The binder covers a patch of loops on its target, a DUF3568 domain-containing protein from Labrys. One loop presents a hydrophobic run of valine, proline and two leucines. A second offers the polar side chains of an asparagine and an arginine, and a third exposes its backbone around a glycine and an isoleucine. All structures and binding effects here are predicted by computation, with none measured in a laboratory.

Target sequence: MLRYFAGAAALALLAASPAAAQSCAQNLRTSGVPLLTGLTYSTWAVFPKVAPARALDNVGRALSAEGIDVVSVDKRAGVLIADQDGANNGRRQTVRVTARKTGNGTRVDLQFHVQAGQIATEDALRSHICRVVNTAGR

Starting minibinder, 75 residues: MELVYDDGEWRVYKRPVRKDGEDYVRFEFYRNGRLVRTIDIPREDYYVPGLTREDIERVMRLVIRAIEERERERQ

The predicted pose of the binder on its target:
Amino acid sequence: MLRYFAGAAALALLAASPAAAQSCAQNLRTSGVPLLTGLTYSTWAVFPKVAPARALDNVGRALSAEGIDVVSVDKRAGVLIADQDGANNGRRQTVRVTARKTGNGTRVDLQFHVQAGQIATEDALRSHICRVVNTAGR
Amino acid sequence: MELVYDDGEWRVYKRPVRKDGEDYVRFEFYRNGRLVRTIDIPREDYYVPGLTREDIERVMRLVIRAIEERERERQ
């Protein structure tokens, strides 16, 4: 677990959008079967008055601060790909973020995929995932 | 060889296996004493930090339900 989203004490000032924080946690869904297919954790939230490019920049910085490498950004398509080495094997786990205009703001979707042998509690991952997503509104 | 799940009907064992020069964690799913499914996870992919015994049992139940659903679909 710690290798997915390492550290965090320096980020206590990030909770600027309470409504988006509640939406992220409420929208979190897990799919797949442990050991058989791997798991995918998906969520989304909407951030008023934030452009898609800014939302992606904020999320990318938050991922980097957590030690997750941003490997590509396509701002025209609104897609960011990041990955992190697996805790036991050096295999990367993929984070996919999309940001698209929704009304006068942006909808951000995040997917986190782990390999079949990697199992974590949903509560711990929800906290880490939503800390990252919620930076989109800054 | 470690017993990681037992509800009377299902028993699941975990053990190390080496094949073709690679290390795996093997899960063997027995139903009523009969082996019905084997799952090999490369050892480098197997990572369960901080999970309690109850967490592992919950995971085994999820896998068992998926096995049962696949059995029904084969009809």
């Amino acid at each position: 677990m710690l290798r997915y989203f390492a550290g965090a004490a320096a980020l206590a000032l990030l909770a600027a959008s309470p409504a988006a924080a509640q939406s992220c946690a409420q929208n979190l869904r897990t799919s797949g079967v442990p050991l058989l297919t791997g798991l995918t954790y998906s969520t989304w939230a909407v951030f008023p008055k934030v452009a898609p490019a800014r939302a992606l920049d904020n999320v990318g910085r938050a991922l980097s601060a957590e030690g997750i490498d941003v490997v590509s950004v396509d701002k025209r398509a609104g897609v960011l790909i990041a990955d992190q080495d697996g805790a036991n094997n050096g295999r990367r786990q993929t984070v996919r973020v999309t940001a698209r205009k929704t009304g006068n703001g942006t909808r951000v979707d995040l997917q986190f995929h782990v390999q079949a042998g990697q199992i974590a509690t949903e509560d711990a991952l929800r906290s880490h995932i939503c800390r990252v997503v919620n930076t989109a509104g800054r | 060889m470690e017993l990681v799940y037992d509800d009377g009907e299902w028993r699941v064992y975990k053990r190390p296996v080496r094949k073709d020069g690679e290390d795996y964690v093997r899960f063997e799913f027995y139903r009523n004493g009969r082996l019905v499914r084997t799952i090999d996870i490369p050892r480098e992919d197997y990572y369960v930090p901080g999970l309690t015994r109850e967490d592992i049992e919950r995971v085994m139940r999820l896998v068992i339900r998926a096995i049962e659903e696949r059995e029904r679909e084969r009809q």

The binder meets the target's hydrophobic loop, V33 to L36, with two strands and a helix. The binder loop between strand 4 and the helix reaches the other two target loops, around N89 and R91 and around G117 and I119. Each step makes one or more substitutions in the reference, meaning the best design so far, which at first is the starting sequence.

Step 1 is Y47W+V63A. The binder's Y47, in the loop, rests against target A87 and forms backbone hydrogen bonds with G117 and I119, while V63, on the helix, touches target P34, L35 and L36. Computed binding goes down, and the variant cannot be placed reliably on the target. Tryptophan may crowd the loop, or alanine may leave a gap beneath the helix, but the two effects cannot be separated.

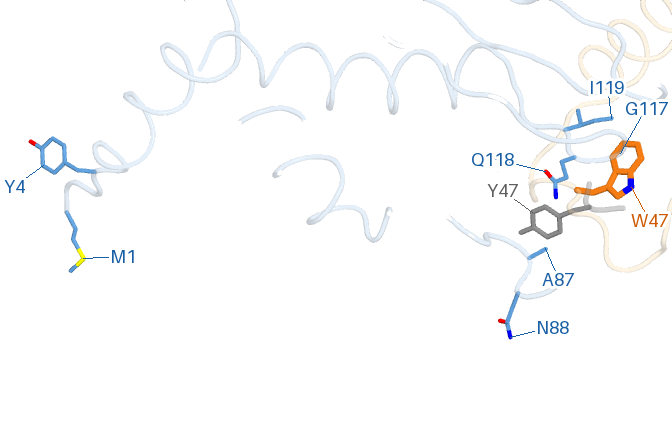
Y47W near target A87, G117 and I119, with the old side chain in gray, the new one in orange and target residues in blue. Dashes in these pictures mark polar contacts in a single prediction; the text follows the consensus of the predictions, so the two can differ.

Step 2 makes I41Y on strand 4, where the isoleucine lies against target L35 and G117. The substitution is predicted to impair binding. No dependable bound arrangement emerges, possibly because a long ring with a polar tip does not fit the space that isoleucine fills between two target loops.

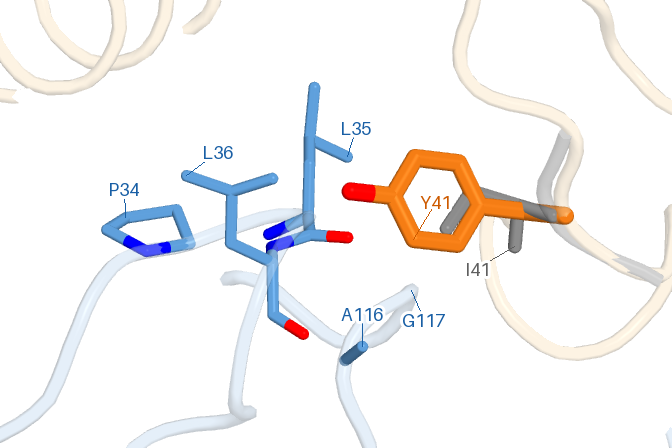
I41Y laid onto the earlier design's pose, beside target L35, A116 and G117.

In step 3, Y46F removes the hydroxyl from a loop tyrosine that only grazes target G117. Predicted affinity is essentially unchanged, so the reference stays. The phenylalanine brushes target G117 and I119, and the hydroxyl seems to have contributed little.

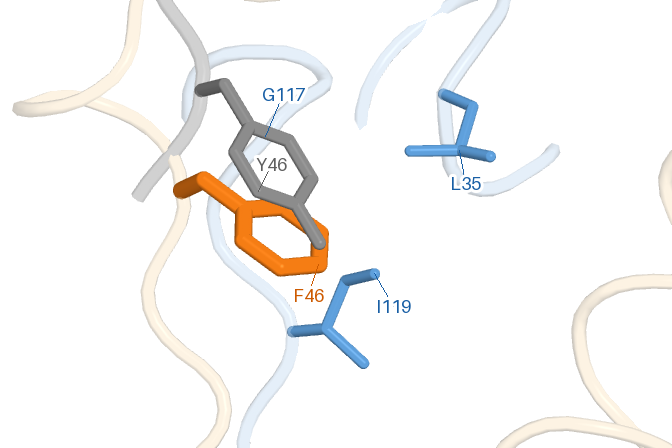
Y46F with target L35, G117 and I119.

Step 4 alters the helix with M60F+L62R. M60 has only marginal contact with target L35, and L62 leans on target P34. The pair scores about level with the reference and is not kept. F60 now sits against L35, while R62 retains the P34 contact and donates a hydrogen bond to the backbone of target G32. These added contacts bring no evident gain, perhaps because a surface hydrogen bond largely replaces one made with water.

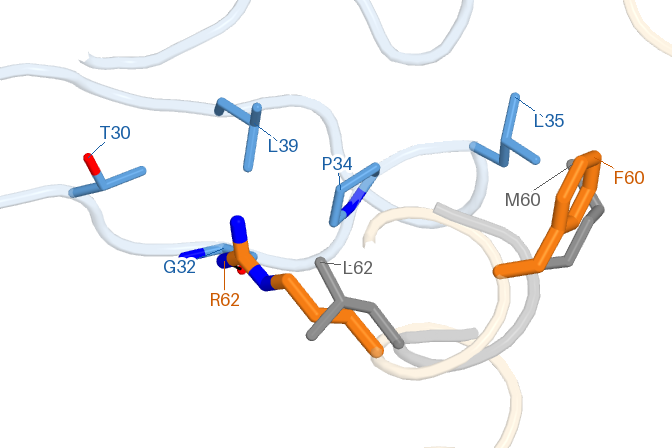
M60F+L62R near target G32, P34 and L35.

Step 5, Y46S, takes away the whole ring that skims target G117. Computed binding holds about steady, and the reference is retained. Serine also touches G117 only lightly, but its neighbours shift. Binder Y47 loses its backbone hydrogen bonds to target G117 and I119, while binder D45 gains a hydrogen bond to target Q118 and binder V48 reaches target A120. The gains may offset the losses.

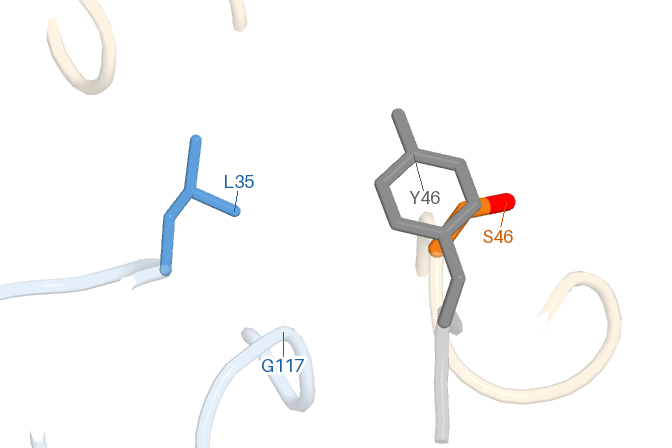
Y46S beside target L35 and G117.

Step 6 combines D45E+Y47E. D45 forms a hydrogen bond with target N89 and a salt bridge with R91, and Y47 has its ring against target A87 and its backbone paired with G117 and I119. Predicted affinity hardly moves, and neither substitution is carried forward. E45 gives up the aspartate's partners and merely skirts target G117 and Q118, while E47 loses A87 but keeps the backbone pairing. Such pairing uses main-chain atoms, so it can survive a very different side chain. The contacts do not explain why the salt bridge goes at no net cost.

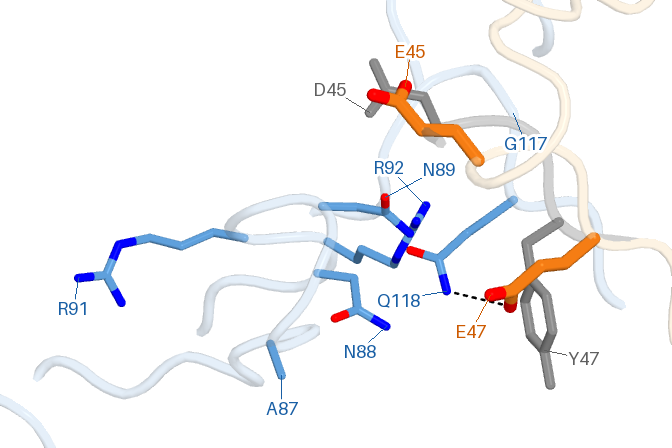
D45E+Y47E among target A87, N89, R91, G117 and Q118.

In step 7, R37V replaces a strand 4 arginine that just reaches target L36. The variant scores about the same and is set aside. Valine makes no lasting contact with the target, as might be expected of a short side chain at the rim of the interface.

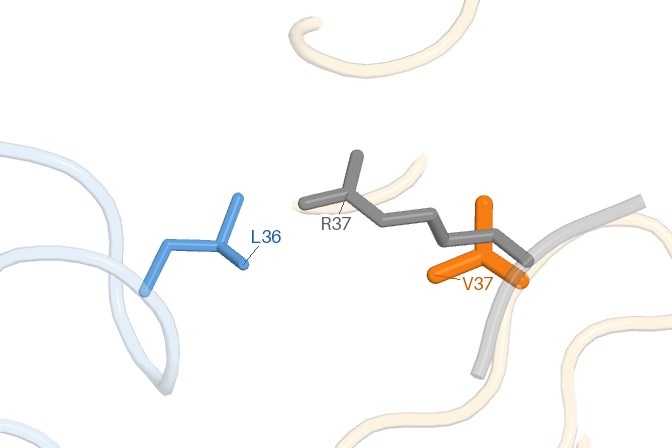
R37V next to target L36.

Step 8 is F27D+L62Q. F27, on strand 3, presses against target L35, and L62 covers target P34. This design is inferior by the score and has no well-defined position on the target. Both substitutions put polar groups against nonpolar surface. A charged aspartate beside leucine is the likelier problem chemically, though this step does not isolate it.

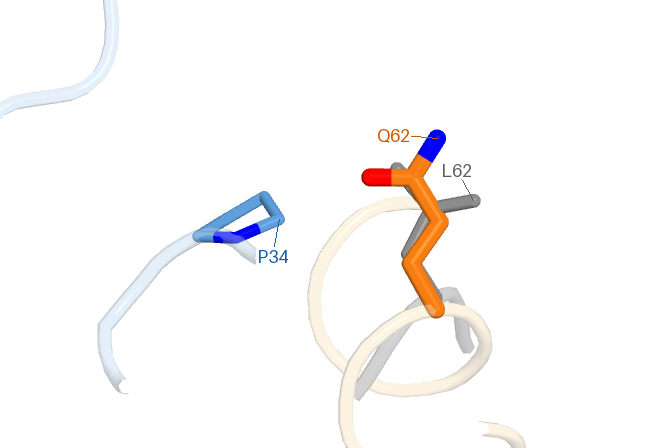
L62Q next to target P34.

Step 9, F27I+R37M, changes the same ring on target L35 along with the arginine at the edge of target L36. Predicted affinity decreases, and the modelled complex is too uncertain for contacts to be read. Isoleucine is hydrophobic but may lack the reach of phenylalanine, and the methionine could share the blame.

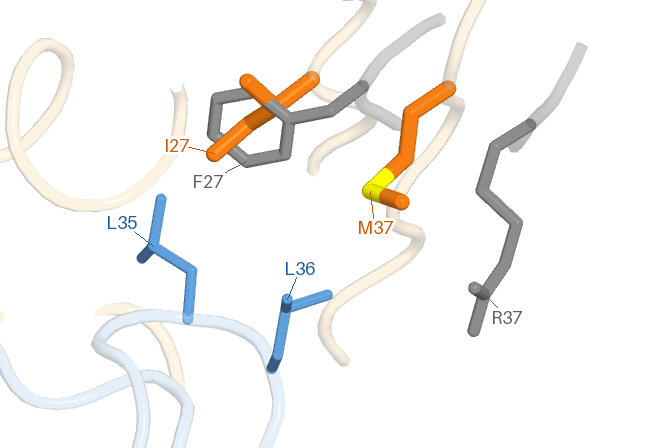
F27I+R37M with target L35 and L36.

Step 10 pairs Y47F+L62Q. The tyrosine touches target A87 and bonds through its backbone to G117 and I119, and the leucine lies on target P34. Computed binding goes up, and this design becomes the reference. F47 keeps the backbone bonds without the A87 contact, Q62 still lies on P34, and binder P42 now meets target R91. A small resettling of the loop may be responsible, but neither substitution can be credited alone. Since glutamine is tolerated here, F27D looks more like the cause of the decline in step 8.

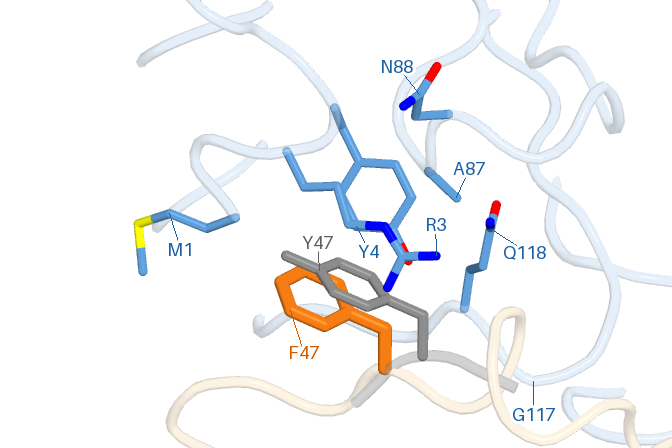
Y47F near target A87, G117 and Q118.

In step 11, A66L enlarges a helix alanine that sits against target V33. Predicted affinity decreases sharply, and no credible complex is found. The helix probably passes so close to the target here that a methyl group fits and a leucine forces the surfaces apart.

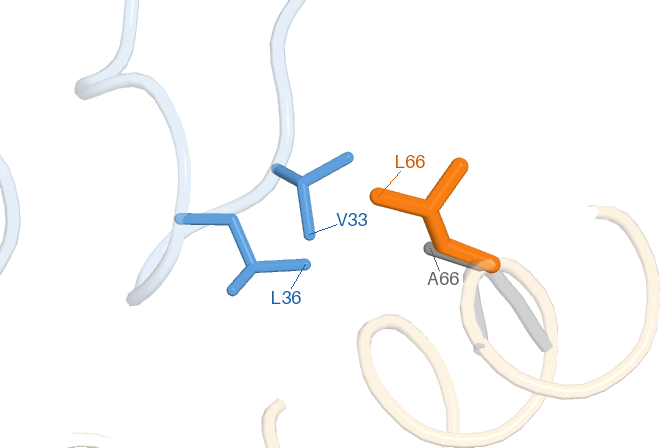
A66L laid onto the earlier design's pose, with target V33 and L36.

Step 12 makes F47L, at the loop residue whose backbone pairs with target G117 and I119. The variant scores below the reference. L47 touches target Q118 but loses the pairing, and binder V48 comes away from target I119. Leucine seems to seat the loop differently. The cause is probably subtler than a missing ring or missing hydrogen bonds, since step 6 tolerates the former and step 5 the latter.

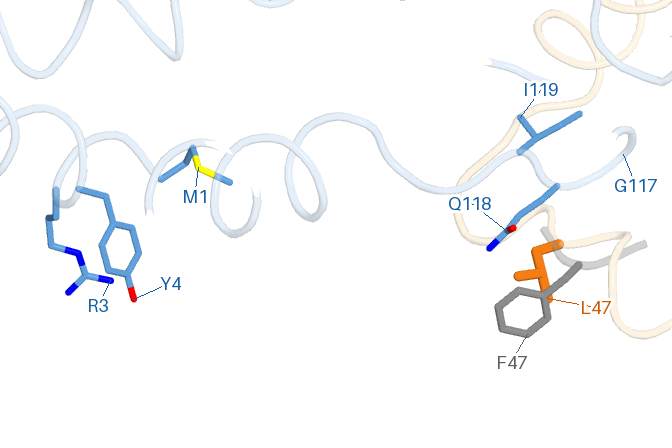
F47L beside target G117, Q118 and I119.

Step 13 applies R37M alone, at the arginine in glancing contact with target L36. Computed binding goes down. Methionine touches L36 just as lightly, while binder P42 loses its contact with target R91. Valine also removes the charge and is neutral in step 7, on the earlier reference, so the local chemistry offers no clear explanation.

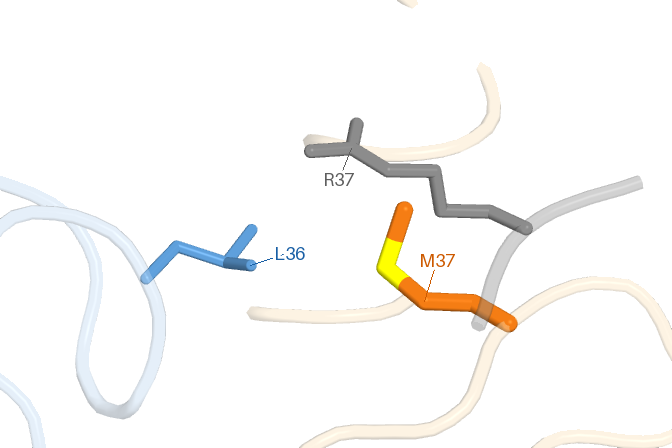
R37M next to target L36.

Step 14 is F27L+E44I. In the reference, F27 rests on target L35 and the loop residue E44 on target N89. The pair is predicted to impair binding severely, leaving no trustworthy view of the interface. Leucine may cover L35 less well, and isoleucine offers no side-chain hydrogen bond to a polar neighbour. Either or both could matter.

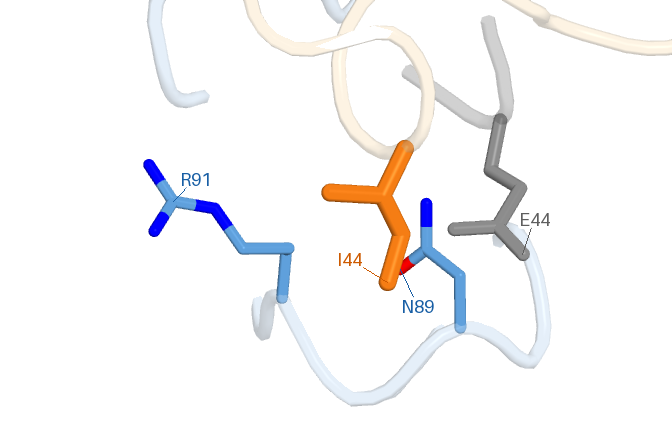
E44I with target N89 and R91.

Step 15, E44S, shortens that same glutamate lying against target N89. Predicted affinity increases, and the substitution joins the reference. S44 stays against N89 and forms hydrogen bonds with both it and target R91. A small hydroxyl-bearing residue probably fits these polar groups more closely than a long, flexible glutamate does, even though glutamate has the charge to complement arginine.

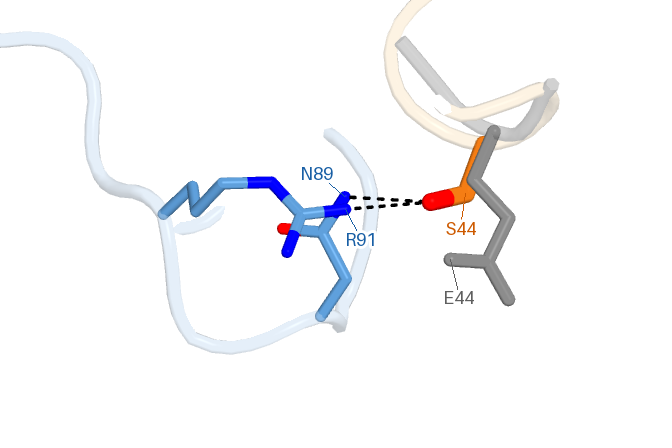
E44S with target N89 and R91.

Step 16 introduces two aromatic rings with I41W+V48F. I41 now contacts target L35 and A116, and V48, in the loop, contacts target I119. The design scores far below the reference and finds no convincing fit to the target. Overcrowding is a plausible cause, in line with I41Y, although the share of each ring is unknown.

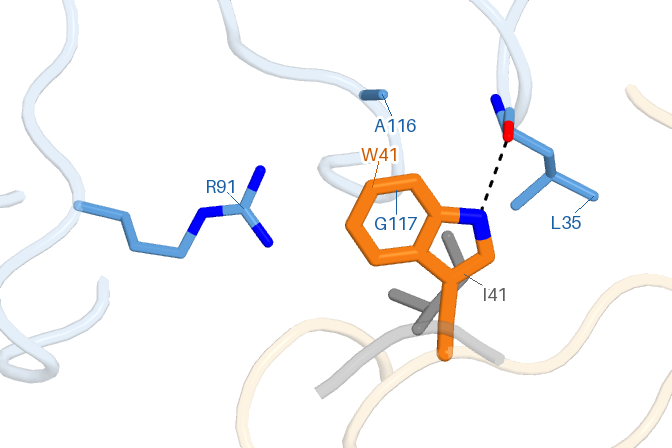
I41W among target L35, R91, A116 and G117.

Step 17, I41V+V63I, removes a carbon from the residue on target L35 and A116 and adds one to the residue on target P34, L35 and L36. Computed binding goes down steeply, and the binder's placement becomes uncertain. Valine may leave a cavity, or isoleucine may push the helix away. Even conservative substitutions can be disruptive where surfaces fit closely.

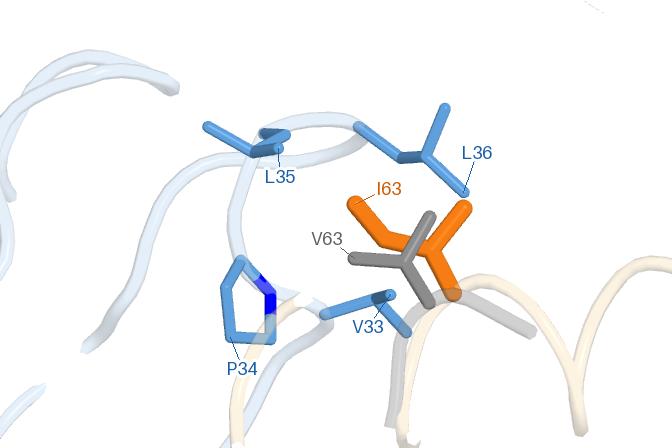
V63I laid onto the earlier design's pose, against target V33, P34, L35 and L36.

Step 18 makes M60Y, at the helix methionine that lightly touches target L35. The variant is superior by the score and becomes the reference. Tyrosine itself still only grazes L35, but binder V59 now settles against that leucine. Binder S44 loses its close packing with target N89 while keeping its hydrogen bonds, and binder D45 loses a backbone hydrogen bond to target Q118. The benefit may be indirect, through the seating of the helix, though the contacts do not fully account for it.

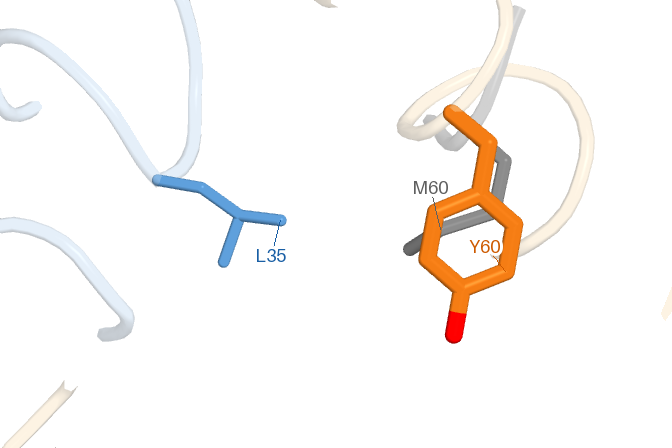
M60Y next to target L35.

The best design overall carries E44S+Y47F+M60Y+L62Q. It scores far above the starting design, and its interface is predicted with confidence.

Final sequence: MELVYDDGEWRVYKRPVRKDGEDYVRFEFYRNGRLVRTIDIPRSDYFVPGLTREDIERVYRQVIRAIEERERERQ

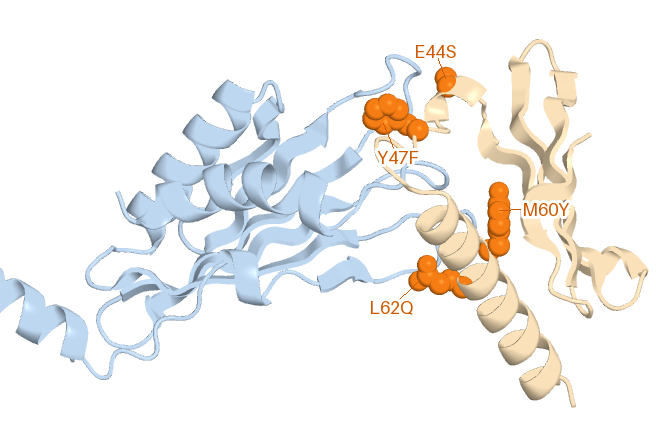
The whole final complex, with the target in pale blue, the binder in pale orange and the side chains that differ from the start as orange spheres.

The predictions favor a closely fitted hydrophobic surface over the target's V33 to L36 loop, supplied by binder F27, I39, I41, V59, V63 and A66. Size appears to matter as much as hydrophobicity, with phenylalanine preferred at 27, isoleucine at 41, valine at 63 and alanine at 66. Every variant that alters one of these four has lower predicted affinity, though only I41Y and A66L are tested alone. Beside this core, binder position 60 favors tyrosine, and position 62 accepts a polar side chain long enough to lie on target P34.

Against the other two loops, the predictions favor a small hydrogen-bonding residue at binder position 44, facing target N89 and R91. Binder E22 and D45 form salt bridges with R91 and P42 rests against it, although none is shown to be essential. Binder F47 pairs its backbone with target G117 and I119, and the aliphatic V48 and L51 cover that isoleucine, while position 46 tolerates either a ring or a serine. The changes to avoid are extra bulk at 41 or 66, leucine at 47, methionine at 37 and, on the evidence of paired substitutions, loss of the ring at 27 or a change of size at 63.